# Tuning a minibinder against an AraC/XylS-type domain

The target was an AraC/XylS-type helix-turn-helix domain from a protein of Robinsoniella sp. RHS. The site spanned several helices and their connecting loops, where aromatic and aliphatic side chains lay among polar and charged ones.

Target sequence: MDYISRNYNQVTLNDLAEQFYYTPAYISSFLRQQTGMNFRSMVCKLKMEKAREMLANTNWSIEQIAETMNYSNRKHFEKSFQELFYLTPYQYRKNPN

The starting design was a 63-residue minibinder that met this surface with two helices.

Starting sequence: SPSGYDYFGYFLNSLPAIKKAADKAAEKSGDEEEKEKILEKARKESKKEFKKFVKQVAKELKQ

In silico complex, binder last:
Amino acid sequence: MDYISRNYNQVTLNDLAEQFYYTPAYISSFLRQQTGMNFRSMVCKLKMEKAREMLANTNWSIEQIAETMNYSNRKHFEKSFQELFYLTPYQYRKNPN
Amino acid sequence: SPSGYDYFGYFLNSLPAIKKAADKAAEKSGDEEEKEKILEKARKESKKEFKKFVKQVAKELKQ
């Protein structure tokens, strides 16, 4: 279970530096130059955008979507979603426009 | 067309393959200088894949 989580949710700058011989400084500098974001925020944004797509295109429960995005509980997922999109997953699903 | 989320998956999936190929090639080499060149090539390949991911994310942020 945590194996799949570690591939998408638990990857850190140090993991990347170690795995393919970058320095953390290079990764961080390049990322900020290209996106203005740190690595953790960027991954969170990508996951929330995918979650929004799943809300619009599937009948999966909010809890199932949160689990797919490897969130430990629904409240944490909903907080992250609301911070990015200014509405809850439930609100988005009811009125996606 | 693939999203930044998809490119992140591609990037993560490419890392074990790049490392395995580099380790195998370096194992066949009896020369420390050639081993280092093989490892440096793997680092450049990994960096290229990471840059693809980051560039796709940057493109999506402008939309």

Each round mutated the parent, meaning the best binder so far. All structures and outcomes here were computed predictions, and none was confirmed by experiment.

## The face of helix 1

Round 1 tried Gly9→Met in the binder's first helix, where glycine only grazed target Tyr8. The mutant was predicted to bind about as avidly as the parent, which stayed in place. Methionine reached target Ser5 and Tyr8, and binder Asp6 formed a salt bridge with target Lys50, but binder Phe53 lost contact with target Leu46. The gains and the loss may have offset each other.

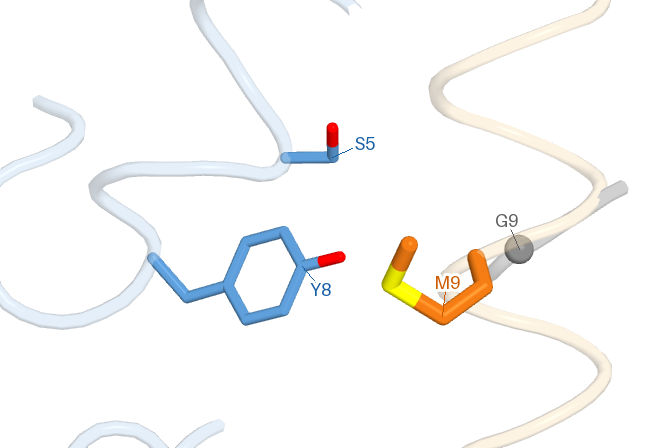
Gly9→Met beside target Ser5 and Tyr8, with the old side chain in gray, the new one in orange and target residues in blue. These views use one predicted model apiece and draw its polar contacts as dashes; the text goes by what most predictions agree on, which may be fewer bonds.

Round 2 combined Phe8→Asp and Leu15→Thr. The phenylalanine had nestled against target Tyr8, Phe39 and Val43, and the leucine against target Phe20. The prediction was severely impaired binding, and the pair was dropped. The variant could not be placed reliably on the target. Burying a charge among hydrophobic side chains is costly, which made aspartate the likelier cause, though neither mutation was tested alone.

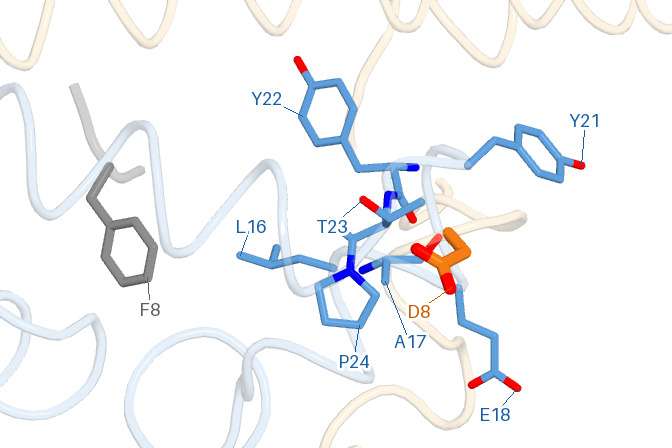
Phe8→Asp, with the variant laid onto the parent's pose and target residues including Leu16, Tyr21 and Tyr22 drawn.

## Charged residues along helix 2

Round 3 made Arg43→Gln, replacing an arginine that leaned on target Tyr21. The modelled variant behaved much like the parent and was not kept. Glutamine preserved the contact and added a hydrogen bond to that tyrosine's backbone, suggesting that a positive charge was dispensable here.

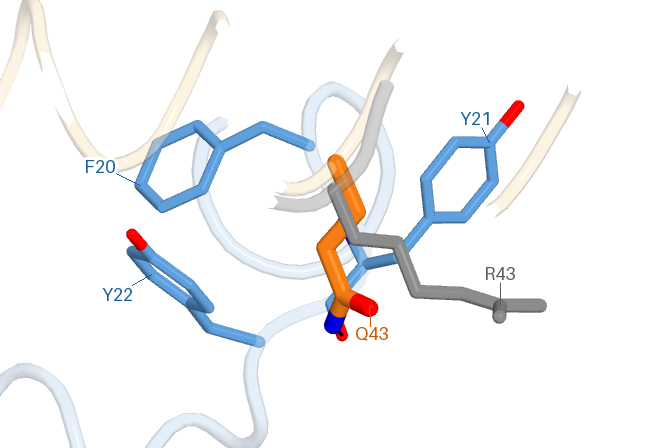
Arg43→Gln near target Phe20, Tyr21 and Tyr22.

Round 4 paired Lys47→Arg with Glu60→Phe. The lysine had touched target Tyr22 and Tyr26, with a backbone hydrogen bond to the former, while the glutamate sat near target Glu49. The predicted effect on binding was an improvement, and this variant became the parent.

Arginine retained only the packing against target Tyr22, and phenylalanine merely brushed target Glu49. Elsewhere, binder Tyr5 reached target Met69, and binder Asp6 formed a salt bridge with target Lys50. Relief of repulsion between the two glutamates was a plausible reason, but the credit could not be divided between the mutations.

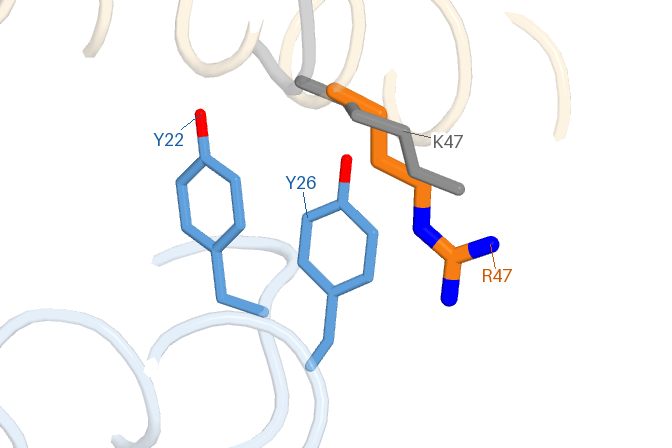
Lys47→Arg beside target Tyr22 and Tyr26.

## Opposite ends of the site

Round 5 tested Tyr5→Met near the start of helix 1. The tyrosine had contacted target Tyr8, Leu46, Lys47, Lys50 and Met69 and hydrogen-bonded to target Asn9. The mutant was expected to bind about as tightly as the parent, so tyrosine stayed. Methionine touched only target Leu46 and Lys50, and the salt bridge from binder Asp6 disappeared. A flexible hydrophobic side chain apparently supplied enough of the packing.

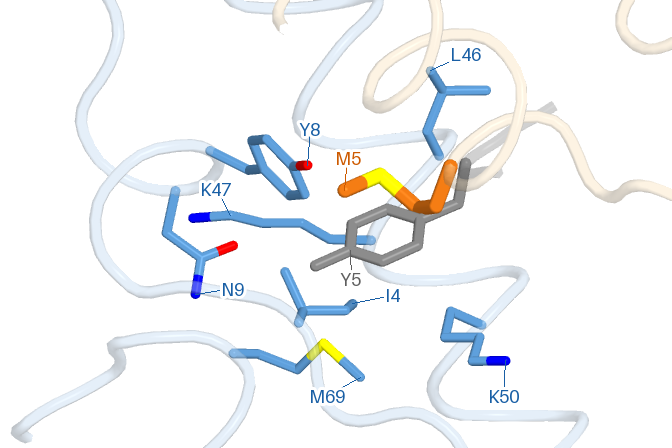
Tyr5→Met among target residues including Tyr8, Leu46, Lys50 and Met69.

Round 6 brought together Pro16→Lys in helix 1 and Ser46→Ile in helix 2. The proline had no consistent target contact, and the serine rested against target Tyr21. Modelling pointed to impaired binding, and neither mutation was kept. Lysine also found no regular partner, while isoleucine lay against target Phe20. A branched side chain may have crowded the interface, or replacing proline may have reshaped the helix; the contacts did not settle it.

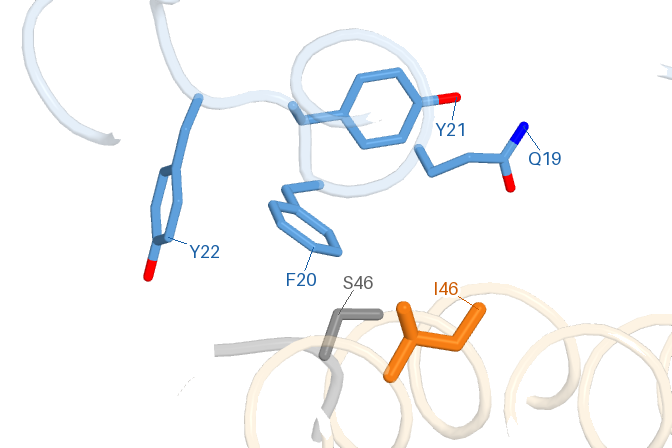
Ser46→Ile near target Gln19, Phe20, Tyr21 and Tyr22.

## The C-terminal stretch of helix 2

Round 7 introduced Leu61→Tyr where leucine met target Met37 and Lys45. In the prediction, the variant behaved as an equivalent binder, and the parent stood. Tyrosine kept both partners, added target Leu46 and Glu49, and hydrogen-bonded to that glutamate, while binder Asp6 lost its salt bridge. Wider contact at this edge seemed to offer little net benefit.

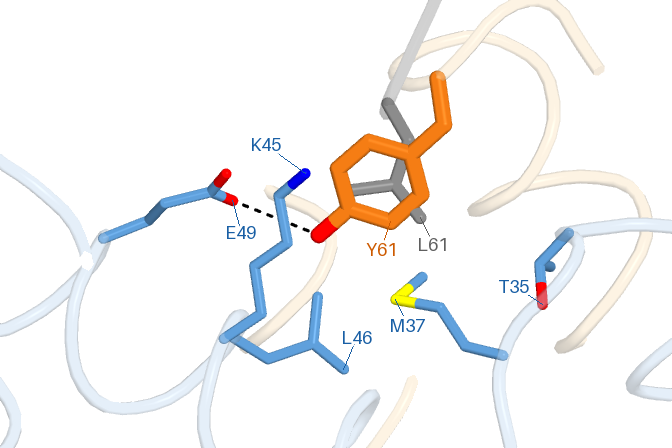
Leu61→Tyr with target Thr35, Met37, Lys45, Leu46 and Glu49.

Round 8 tried Lys55→Met at a position that scarcely reached target Gln34. The computed effect on binding was neutral, and lysine remained. Methionine was similarly peripheral, which probably explained the result, although binder Leu15 picked up a backbone hydrogen bond to target Gln19.

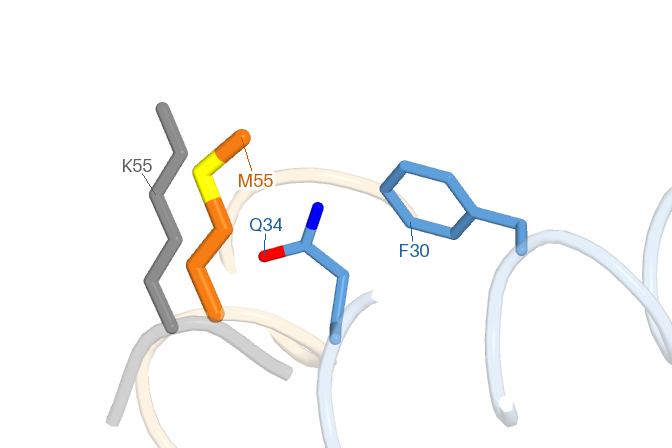
Lys55→Met near target Phe30 and Gln34.

## Packing surfaces on both helices

Round 9 combined Tyr5→Gln and Leu12→Met. The tyrosine had covered the patch around target Leu46 and Lys50, and the leucine had touched target Ile4, Tyr8 and Val11. This binder was predicted to bind less avidly than the parent and was set aside. No dependable bound structure emerged. Since methionine had been tolerated at position 5, glutamine may have been too polar there, but the change at position 12 could also have contributed.

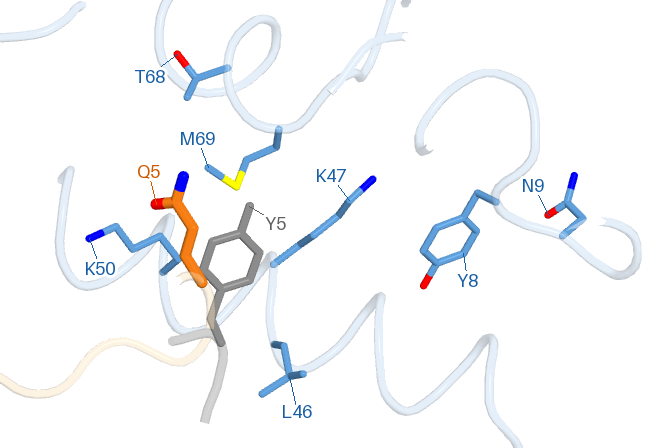
Tyr5→Gln with target residues including Tyr8, Leu46, Lys47 and Lys50.

Round 10 made Phe50→Val and Lys51→Arg in helix 2. The phenylalanine had sat against target Tyr22, Ile27 and Phe30, and the lysine also touched that last residue. The calculation indicated weaker binding, so the parent was retained. The binding arrangement was too uncertain to interpret. Valine probably left space where the ring had been, although an effect of arginine could not be excluded.

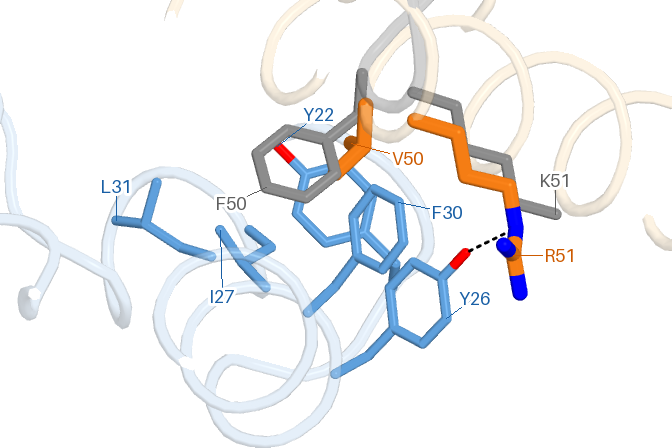
Phe50→Val and Lys51→Arg with target Tyr22, Tyr26, Ile27, Phe30 and Leu31.

Round 11 paired Ser46→Gly with Lys51→Phe, replacing residues that touched target Tyr21 and Phe30, respectively. The modelled variant bound on a par with the parent and was not carried forward. Glycine skimmed target Phe20, and the new ring settled against target Tyr22 and Phe30. Either both positions tolerated these changes, or added aromatic packing offset glycine's tendency to loosen a helix.

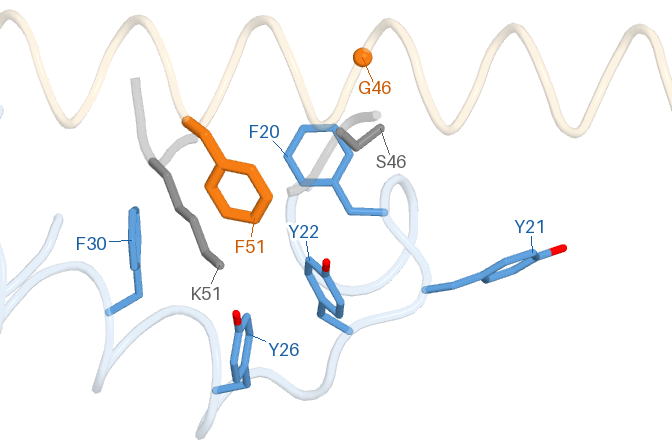
Lys51→Phe and Ser46→Gly with target Phe20, Tyr21, Tyr22, Tyr26 and Phe30.

## Helix 1 and the loop around target Val11

Round 12 tested Leu12→Gln, where leucine lay against target Ile4, Tyr8 and Val11. Judged against the parent, the predicted effect was an improvement, and the mutation was carried forward.

Glutamine hydrogen-bonded to target Asn7 and the backbone of target Val11, while packing against target Gln10 and Val11. Binder Phe8 gained those same two packing partners, binder Leu15 made a backbone hydrogen bond to target Gln19, and binder Tyr5 lost target Tyr8. Loops often leave backbone groups available for hydrogen bonding, so an amide probably suited this spot in a way leucine could not.

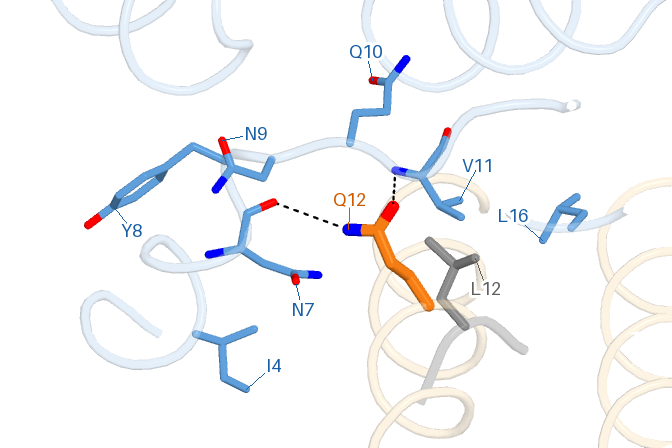
Leu12→Gln beside target residues including Asn7, Gln10 and Val11.

Round 13 combined Tyr5→Trp and Phe11→Ile. The tyrosine had contacted target Leu46, Lys47, Lys50 and Met69, and the phenylalanine target Leu16 and Phe20. The mutant was expected to bind far less avidly than the parent and was discarded.

Tryptophan lost target Met69, and isoleucine lost target Leu16. Although some contacts appeared elsewhere, binder Phe8 and Gln12 both let go of target Gln10, and the hydrogen bond to target Val11's backbone vanished. Together, the larger and smaller side chains may have shifted helix 1 away from the loop.

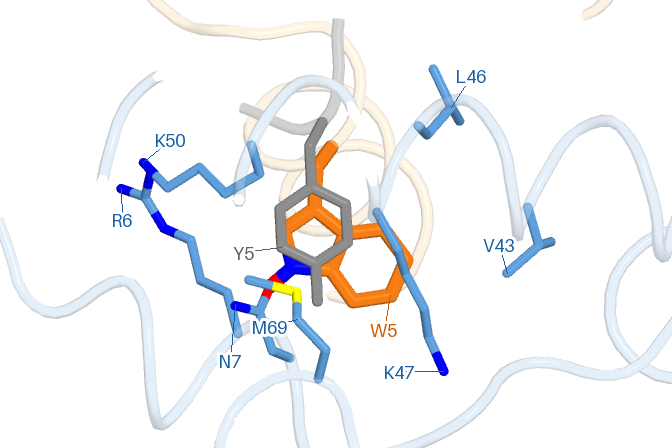
Tyr5→Trp among target residues including Leu46, Lys47, Lys50 and Met69.

## Helix 2 and the target's middle helices

Round 14 made Phe50→Leu. In this parent, the ring occupied a pocket lined by target Leu16, Phe20, Ile27, Phe30 and Leu31. The model's forecast was greatly impaired binding, and phenylalanine stayed. No trustworthy placement of the variant was found. Because leucine is also hydrophobic, the pocket appeared to need the ring's size or flat shape as well.

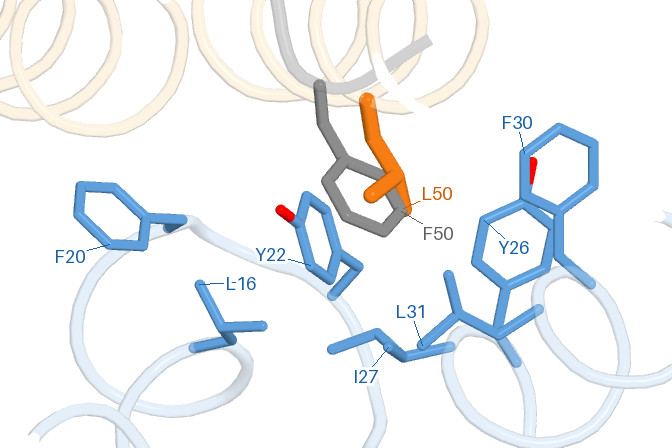
Phe50→Leu with target residues including Leu16, Phe20, Ile27, Phe30 and Leu31.

Round 15 tried Ala58→Arg, where alanine only just reached target Gln34. The variant behaved as an improved binder in the prediction and became the parent. Arginine lay along that glutamine and hydrogen-bonded to both its side chain and its backbone, while binder Leu61 gained target Thr35. These additions apparently outweighed the packing lost between binder Lys51, Val54 and Val57 and target Phe30, Leu31 and Leu46, respectively. Arginine's reach and hydrogen-bond donors likely suited the exposed oxygens near the end of this target helix.

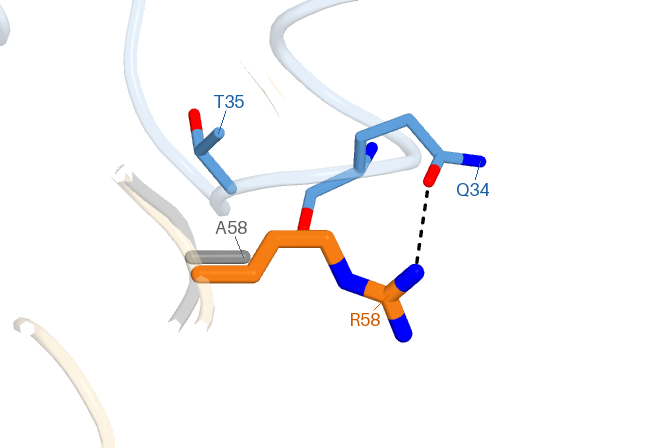
Ala58→Arg beside target Gln34 and Thr35.

Round 16 tested Phe50→Ile, with the parent's ring still in the same hydrophobic pocket. The computed effect was a large reduction in binding, and the mutation was rejected. The modelled complex was too uncertain to reveal new contacts. As with leucine, and the valine tried in a pair, a smaller aliphatic side chain seemed unable to replace the ring.

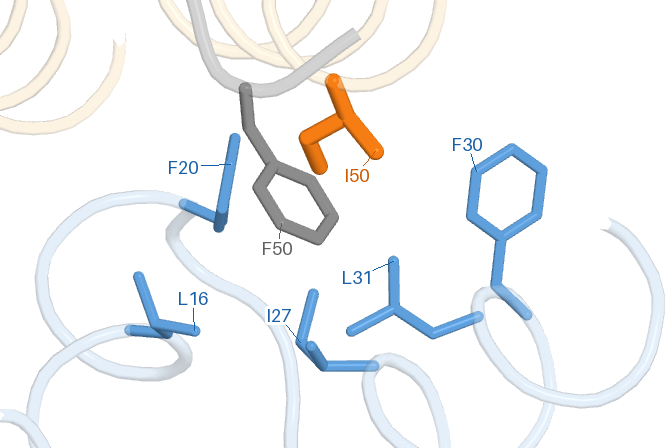
Phe50→Ile with target Leu16, Phe20, Ile27, Phe30 and Leu31.

## The flanks of helix 2

Round 17 paired Leu39→Lys with Lys62→Leu, at positions with no lasting target contact. The mutant was predicted to bind about as avidly as the parent, which was retained. Neither new side chain engaged the target, the likely reason so little changed. Binder Val57 traded target Met42 for Leu46, and binder Arg58 lost its hydrogen bond to the side chain of target Gln34.

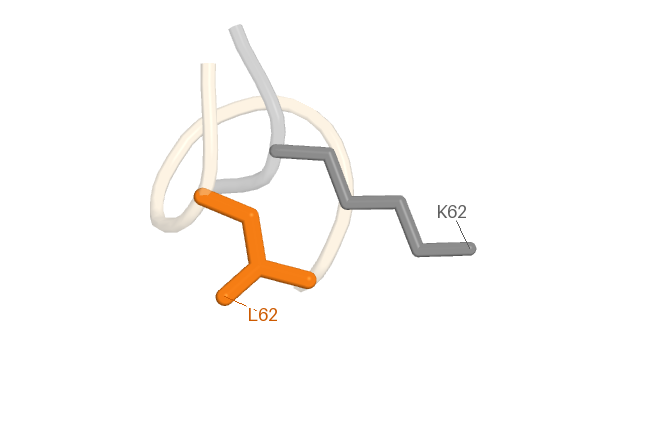
Lys62→Leu, with no target residue close enough to be drawn.

## What this target wants from a binder

The best design came from round 15 and carried Leu12→Gln, Lys47→Arg, Ala58→Arg and Glu60→Phe. It was predicted to bind far better than the starting design, with a confidently modelled interface.

Final sequence: SPSGYDYFGYFQNSLPAIKKAADKAAEKSGDEEEKEKILEKARKESRKEFKKFVKQVRKFLKQ

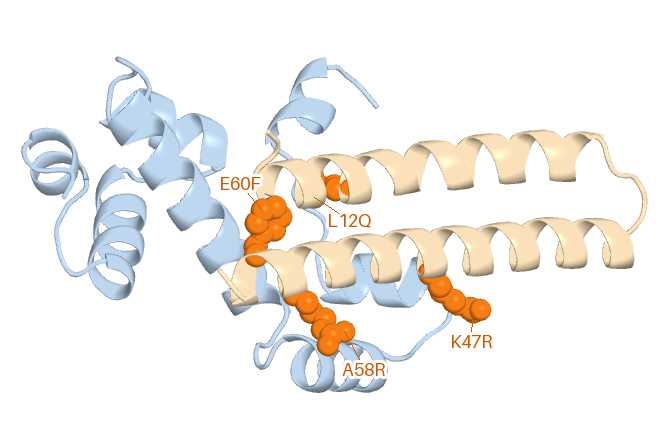
The final complex, with the target in pale blue, the binder in pale orange and side chains that differ from the start as orange spheres.

The predictions favored an aromatic core, most clearly binder Phe50 in the pocket around target Phe20, Ile27 and Phe30. Binder Phe8, against target Phe39 and Val43, and binder Phe11, against target Leu16 and Phe20, also looked worth keeping, though each was changed only alongside another residue. Position 5 accepted tyrosine or methionine. Binder Phe53, Val54 and Val57, never mutated, extended the hydrophobic face toward position 61, where leucine or tyrosine served.

Around that core, the predictions favored polar side chains able to reach the target's backbone. In the final model, binder Gln12 bonded to the backbone of target Asn9 and Val11, and binder Arg58 to that of target Gln34. Binder Arg47 and Phe60 were favored as a pair, possibly because a negative charge beside target Glu49 was removed.

The clearest thing to avoid was a smaller aliphatic residue at binder position 50. Paired mutations also argued for caution with charge at position 8, polar residues at 5 and 15, and isoleucine at 46, as well as tryptophan at 5 combined with isoleucine at 11. Simply adding hydrophobic bulk at the margins, as at positions 9 and 55, brought no predicted gain.